A glycine sits in one of this target's helices, and where a side chain would normally stand, it leaves room for a binder to come close. Around it lie leucines and a rim of charged residues. The target is the replicative helicase inhibitor G39P N-terminal domain-containing protein from Phascolarctobacterium.

Here is the target sequence used: MLKPYQTIGRALALFKAAGLAVPAYGEEEKRRLLDVWVQRYGALDSELFLKCSERLASGQRFPRFYDMDAALREEERVRSRRKEAAMPLAASVPVDYEGNRKRLRQLIERLTVRR

And here is our starting binder, a nanobody: QVQLVESGGGLVQPGGSLRLSCVASGFSFEDDYVFEMGWFRQAPGKEREGLSRISSFLGDSTSYSDSVKGRFTISRDNAKNTVYLQMNSLKPEDTAVYYCARANYGRWSLDSIDYWGQGTQVTVSS

Folding the sequences together gives this model.
């Protein structure tokens, strides 16, 4: 089982390696930064989180929670569209964009409450 | 499988130098940034004590115990997956078994080490 600290730590290190300014000085602040990101995203699917992390690493600043939450919402929207386009004709249904946003919102709320 | 293998121990005269190496396998320094690596030692009849640690998570960081500060230098080579301890100005009281260790970032203590090496003997004697 991949520990949440490894997944989240990899993303934060990716942001630094991409040249984004780390919002933490000294060891205590770095540990706190890791802890709060693990608290928020540690239960999220690792592949989804790392995919969004890679996209955010191309940005101009070290991602904040707002940036990651927006990236997660957009990636879920993209994946829903790909699933619909690949469906057999008999199984095709209209994409429920509001339902997809609700599911992502519920996941984000669950991670936030775990603080 | 995580393994830590020490080498470079031996017999040395007081005032001498040794360089210990710890080769890690089962994880990569380049890919797995949330670990701290470092060194402990245990002299006969004494408790194992921490000497030095190194981390590259979100920037390089090192620390040393007061007993070795200024004499020992920890370093790492990510391409070789290896951590070093350069030990200078060795004294008889540095005689001990030296252990490489790994811990999760922020958890550097004897009770929080998740992997140990087998140990390498360092003897400082006339």
């Amino acid at each position: 089982m991949l520990k949440p600290y490894q997944t989240i730590g990899r993303a934060l290190a990716l942001f630094k390696a991409a040249g984004l300014a780390v919002p933490a000085y000294g060891e205590e602040e770095k540990r706190r930064l890791l802890d709060v990101w693990v608290q928020r995203y540690g239960a999220l699917d690792s592949e989804l989180f790392l995919k969004c992390s890679e996209r955010l690493a191309s940005g101009q600043r070290f991602p904040r929670f707002y940036d990651m939450d927006a990236a997660l919402r957009e990636e879920e929207r993209v994946r829903s569209r790909r699933k619909e386009a690949a469906m057999p004709l008999a199984a095709s249904v209209p994409v429920d964009y509001e339902g997809n946003r609700k599911r992502l919102r519920q996941l984000i709320e669950r991670l936030t409450v775990r603080r | 499988q995580v393994q830590l293998v020490e080498s470079g121990g031996g017999l040395v005269q007081p005032g001498g130098s040794l360089r210990l190496s710890c080769v890690a396998s089962g994880f990569s320094f380049e890919d797995d940034y949330v670990f701290e690596m470092g060194w402990f030692r245990q002299a006969p009849g004494k408790e194992r004590e921490g000497l030095s640690r190194i981390s590259s998570f979100l920037g390089d960081s090192t620390s040393y115990s007061d007993s070795v500060k200024g004499r020992f230098t920890i370093s790492r080579d990510n391409a070789k997956n290896t951590v070093y301890l350069q030990m200078n100005s060795l004294k008889p009281e540095d005689t001990a078994v030296y252990y490489c260790a790994r811990a999760n970032y922020g958890r550097w203590s004897l009770d929080s080490i998740d992997y140990w090496g087998q140990g390498t003997q360092v003897t400082v004697s006339s």

Numbering runs sequentially along each chain. That glycine, target G9, lay beneath binder V34 and F57, and all three CDR loops reached the site. Every structure and outcome you will meet was computed, and none was confirmed by experiment.

## Mutant 1: D31Q/L58E

Binder D31, in CDR1, grazed target R10. Binder L58, in CDR2, nestled among target L12, K16, V22 and K30. Judged against the starting design, D31Q/L58E conferred greatly diminished predicted binding.

No reliable pose emerged. Burying a charge in a greasy pocket was the plausible cost, though neither substitution was tested alone.

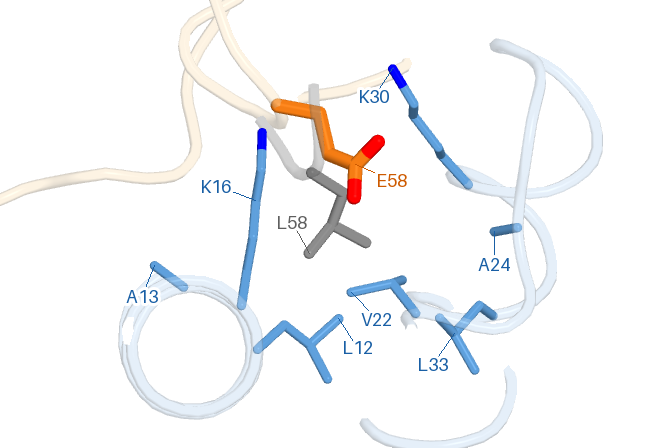
L58E, with the old side chain gray, the new one orange, and target L12, A13, K16, V22, K30 and L33 blue. These views use one predicted model apiece and draw its polar contacts as dashes; the text goes by what most predictions agree on, which may be fewer bonds.

## Mutant 2: F35L/N104L

Neither binder F35, in CDR1, nor N104, in CDR3, touched the target consistently. When F35L/N104L was introduced, the modelled complex was much tighter, and this became the running best.

Binder L104 lay against target L2 and Y5, while binder L35 brushed L2. Elsewhere, binder R107 gained a salt bridge to target D35. Covering a hydrophobic patch probably helped, but the credit belongs to the pair.

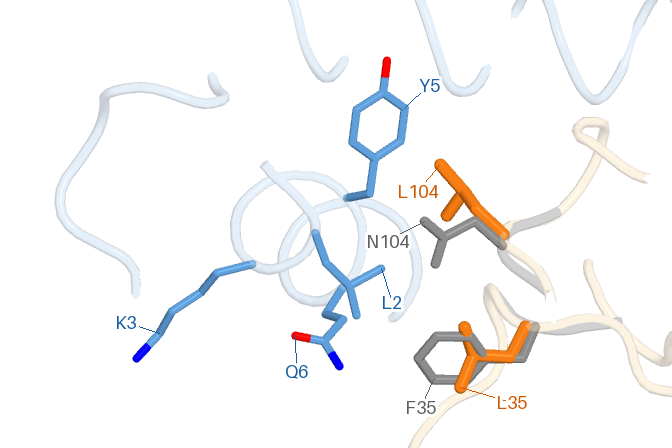
F35L/N104L beside target L2, K3, Y5 and Q6.

## Mutant 3: L104H/Y105N

Binder L104 covered that patch, while its neighbour Y105 hydrogen-bonded to target E27 and rested on target K30 and R31. The L104H/Y105N mutant's predicted affinity decreased.

The histidine met target M1 instead, and the asparagine scarcely reached target R31. These more polar residues presumably gave up useful packing.

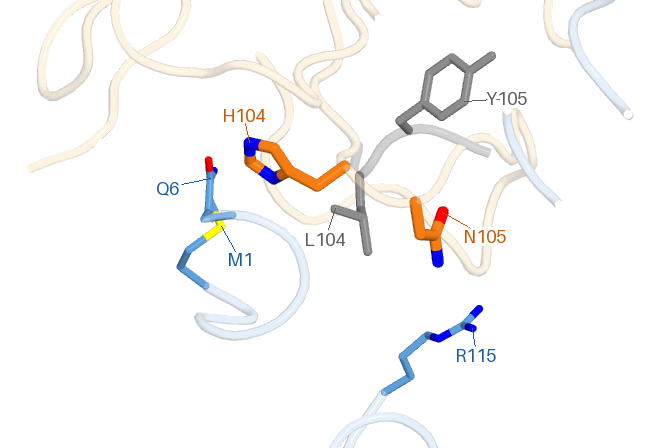
L104H/Y105N with target M1, Q6 and R115, the old binder overlaid on the new pose.

## Mutant 4: Y33T

Back in CDR1, binder Y33 leaned on target A13. Y33T was predicted to be an improvement, and it joined the running best.

The threonine hardly touched A13, but binder D32 regained a salt bridge to target R10, one also seen in the starting design. Perhaps removing the ring let its neighbour settle.

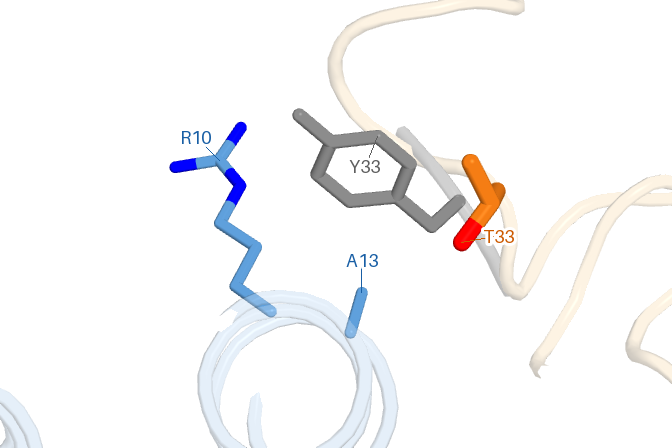
Y33T near target R10 and A13.

## Mutant 5: D32R/S61R

Besides that bridge, binder D32 hydrogen-bonded to target Q6, as binder S61, in CDR2, did to target E27. Judged against the running best, D32R/S61R conferred sharply diminished computed binding.

There was no trustworthy pose to inspect. An arginine facing target R10 would be repelled, although crowding at binder position 61 may also have mattered.

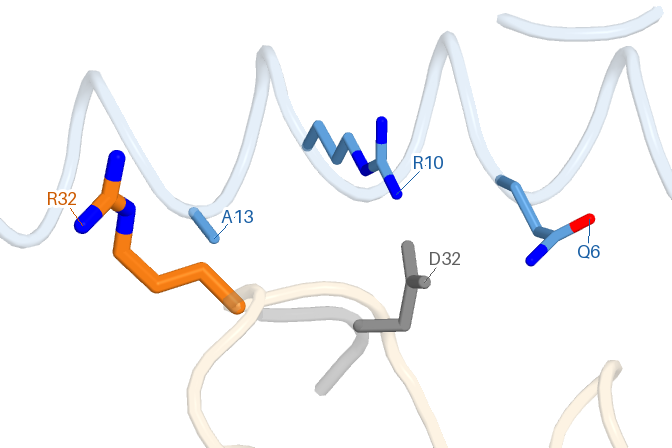
D32R overlaid on the earlier pose, with target Q6, R10 and A13.

## Mutant 6: G59W/Y105N

Binder G59, in CDR2, skimmed target K16 and K30, and binder Y105 lay across target E27, K30 and R31. With G59W/Y105N introduced, the modelled complex was far weaker.

The pose shifted: the tryptophan met target K30, the asparagine met target Y5, and binder F57 left target G9 and L12. Added bulk, the missing tyrosine, or both could have unseated the binder.

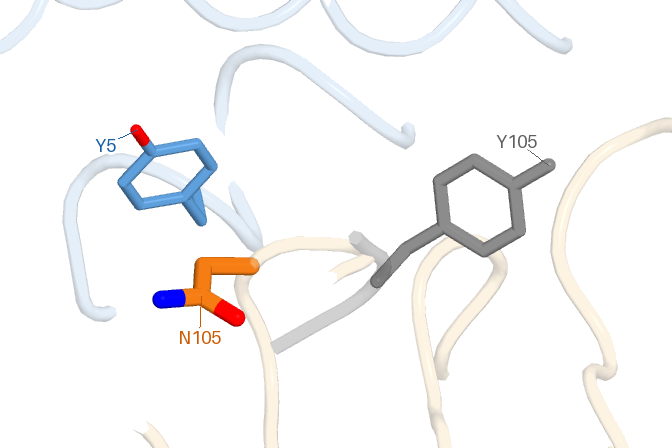
Y105N beside target Y5, the old binder overlaid on the new pose.

## Mutant 7: Y105F/R107Y

In CDR3, binder Y105 hydrogen-bonded to target E27, while binder R107 paired with target D35 but sat near the like charge of target R31. The Y105F/R107Y mutant's predicted affinity was roughly maintained, so the running best stood.

The phenylalanine kept the packing without the hydrogen bond, and the new tyrosine rested on R31. Losing an attraction and a repulsion together may have evened out.

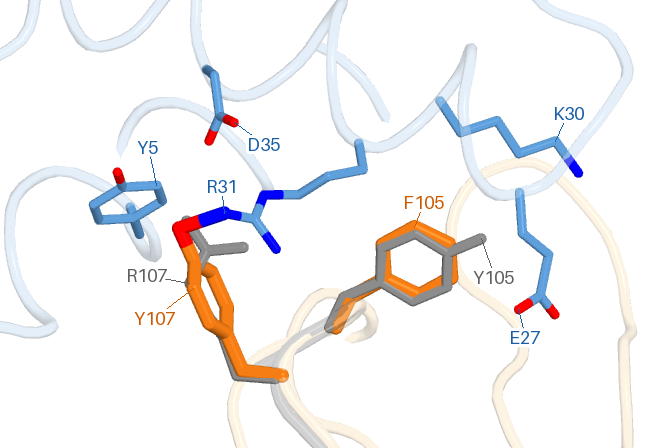
Y105F/R107Y with target Y5, E27, K30, R31 and D35, the old binder overlaid on the new pose.

## Mutant 8: Y105F/L110A

Here the same substitution at binder Y105 came with one at L110, a CDR3 residue without lasting target contact. Y105F/L110A was likely a wash, by prediction, and was not kept.

The alanine made no steady contact either, and the phenylalanine again covered target E27, K30 and R31. The ring apparently mattered more than its hydroxyl.

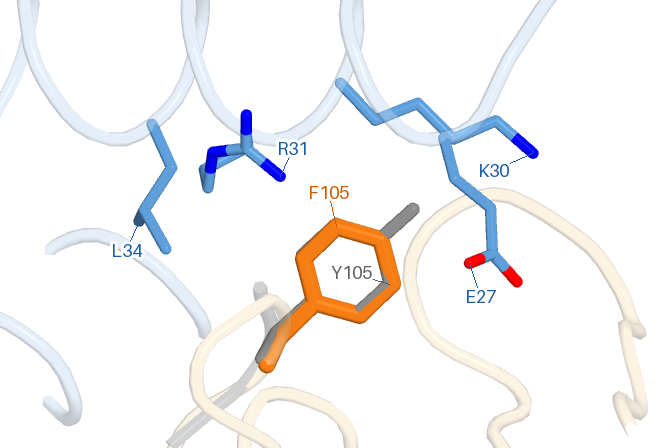
Y105F with target E27, K30, R31 and L34.

## Mutant 9: L58W

Recall that binder L58 sat among target L12, K16, V22 and K30, with a backbone hydrogen bond to K30. Against the running best, L58W conferred much poorer predicted binding.

The tryptophan kept those contacts, hydrogen-bonded to the target's L12 backbone, and reached target Y25, L33 and F62. Yet binder V34 and F57 both came off target G9. The larger ring may have won its own contacts by propping its neighbours away.

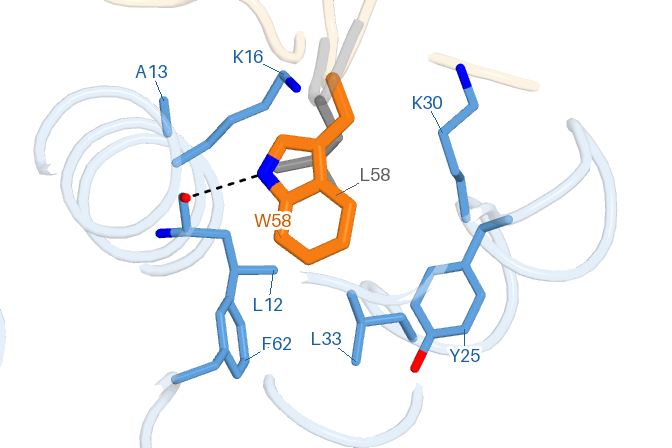
L58W among target L12, A13, K16, Y25, K30, L33 and F62.

## Mutant 10: V34A/R53Y

Binder V34, in CDR1, touched target Q6, G9 and L34, and binder R53, in CDR2, formed a salt bridge with target E27. When V34A/R53Y was introduced, the computed complex was much weaker.

The alanine retained only target L34, the tyrosine found no steady partner, and binder D32 lost its hydrogen bond to target Q6. Lost packing and lost charge pairing could each have contributed.

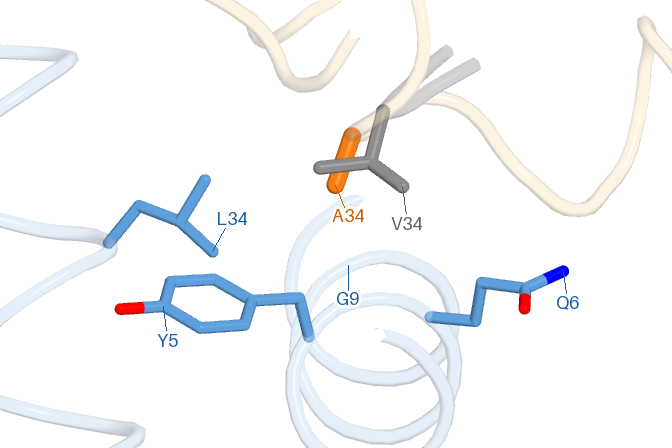
V34A with target Y5, Q6, G9 and L34.

## Mutant 11: G59F/Y105F

Binder G59 lay at the edge of target K16 and K30, with binder Y105 also against K30. The G59F/Y105F mutant's predicted affinity fell steeply.

Binder F59 contacted target K30 and L34, and binder F105 held target K30 and R31. But binder F57 left target G9, and the salt bridge to target R10 broke. Since Y105F had been tolerated twice, suspicion falls on replacing the glycine.

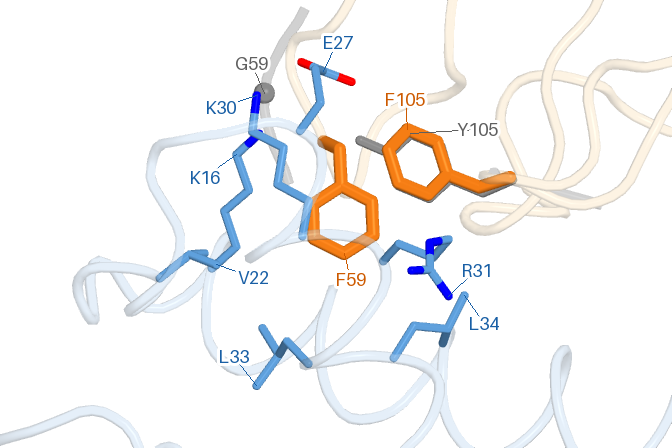
G59F/Y105F with target K16, V22, E27, K30, R31, L33 and L34.

## Mutant 12: R107P

Binder R107 sat between opposite charges, target D35 and R31. R107P came out as a likely wash in the predictions, leaving the running best in place.

The pose moved, the proline only grazed R31, and binder Y105 gained a backbone hydrogen bond to that residue. This bond, with relief from repulsion, may have offset the lost bridge.

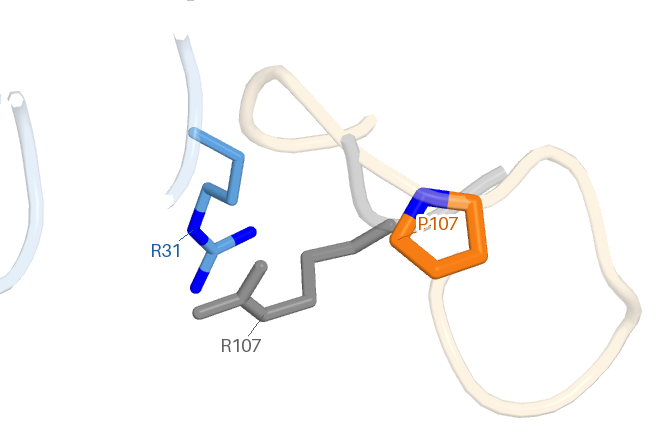
R107P near target R31, the old binder overlaid on the new pose.

## Mutant 13: R107K

What about another positive residue where binder R107 bridged to target D35? Judged against the running best, R107K conferred essentially no change in predicted binding and was not carried forward.

The lysine lay against target R31, like charges still close, and made no bridge to D35. That suggests the bridge was worth little overall.

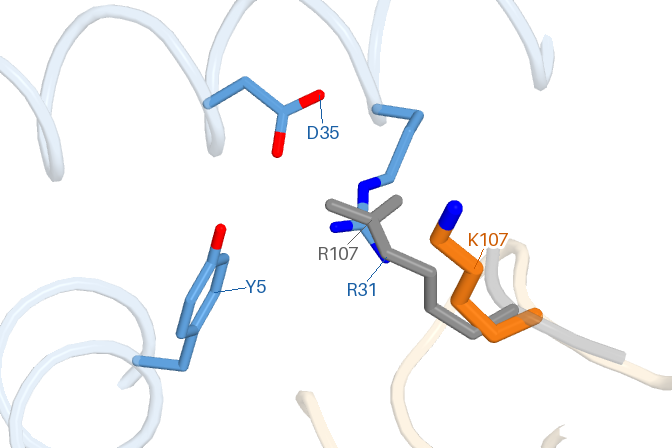
R107K with target Y5, R31 and D35.

## Mutant 14: G59Y/R107D

Binder G59 brushed target K16 and K30, while binder R107 faced target R31 and D35. With G59Y/R107D, the complex was predicted to be far weaker.

No dependable pose was found, so contacts cannot explain this. It fitted the other mutants with rings at position 59, though an aspartate near target D35 could also have hurt.

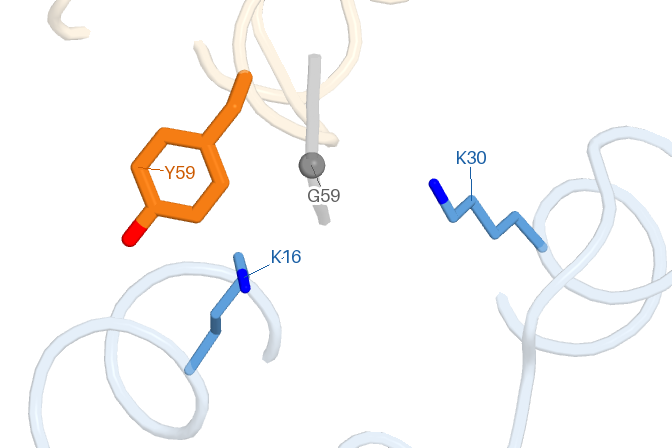
G59Y overlaid on the earlier pose, with target K16 and K30.

## Mutant 15: T33S

Binder T33 made only glancing contact with target A13. The T33S mutant's expected affinity was about maintained, and threonine stayed.

The serine touched A13 just as lightly, and binder D31 gained a backbone hydrogen bond to target R10. The threonine's methyl group seemed dispensable.

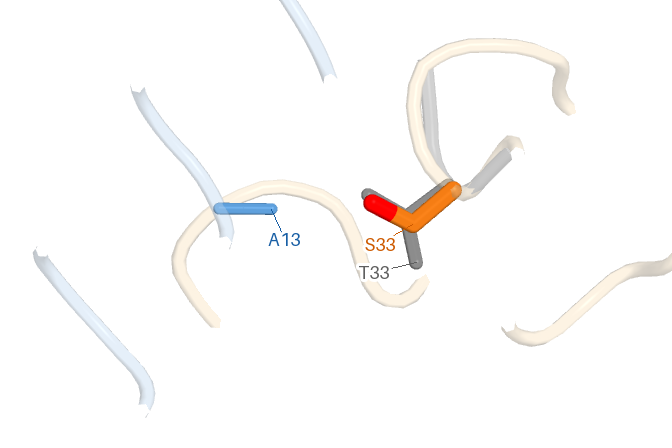
T33S beside target A13.

## What this target wants

The best design overall carried Y33T/F35L/N104L. Its interface was modelled with confidence, and its predicted binding was far better than at the start.

Here is its sequence: QVQLVESGGGLVQPGGSLRLSCVASGFSFEDDTVLEMGWFRQAPGKEREGLSRISSFLGDSTSYSDSVKGRFTISRDNAKNTVYLQMNSLKPEDTAVYYCARALYGRWSLDSIDYWGQGTQVTVSS

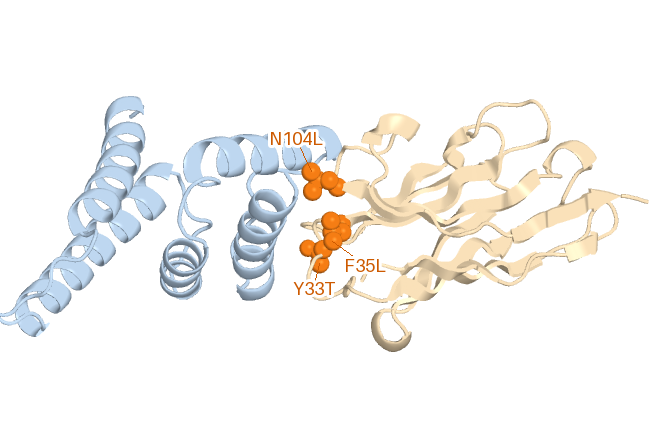
The final complex, target pale blue and binder pale orange, with the Y33T/F35L/N104L side chains as orange spheres.

So what should you take away? The predictions favored a snug hydrophobic centre, with binder V34 and F57 over target G9 and L34, and binder L58 in the pocket beside target L12 and V22. They favored leucines at binder positions 35 and 104, tested as a pair, near the target's N-terminus. Binder position 105 suited an aromatic ring, tyrosine or phenylalanine, across target K30 and R31.

At the rim, the favored design paired binder D32 with target Q6 and R10, and binder R53 and S61 with target E27, although none of these was tested alone. Binder position 33 did well with a small threonine or serine, and position 107 accepted several quite different side chains.

The predictions argued against tryptophan at binder position 58. With less certainty, because the substitutions came in pairs, they also disfavored glutamate there, aromatic rings in place of binder G59, asparagine at 105 and a reversed charge at 32. Above all, they favored side chains sized to let the binder stay seated over the target's glycine.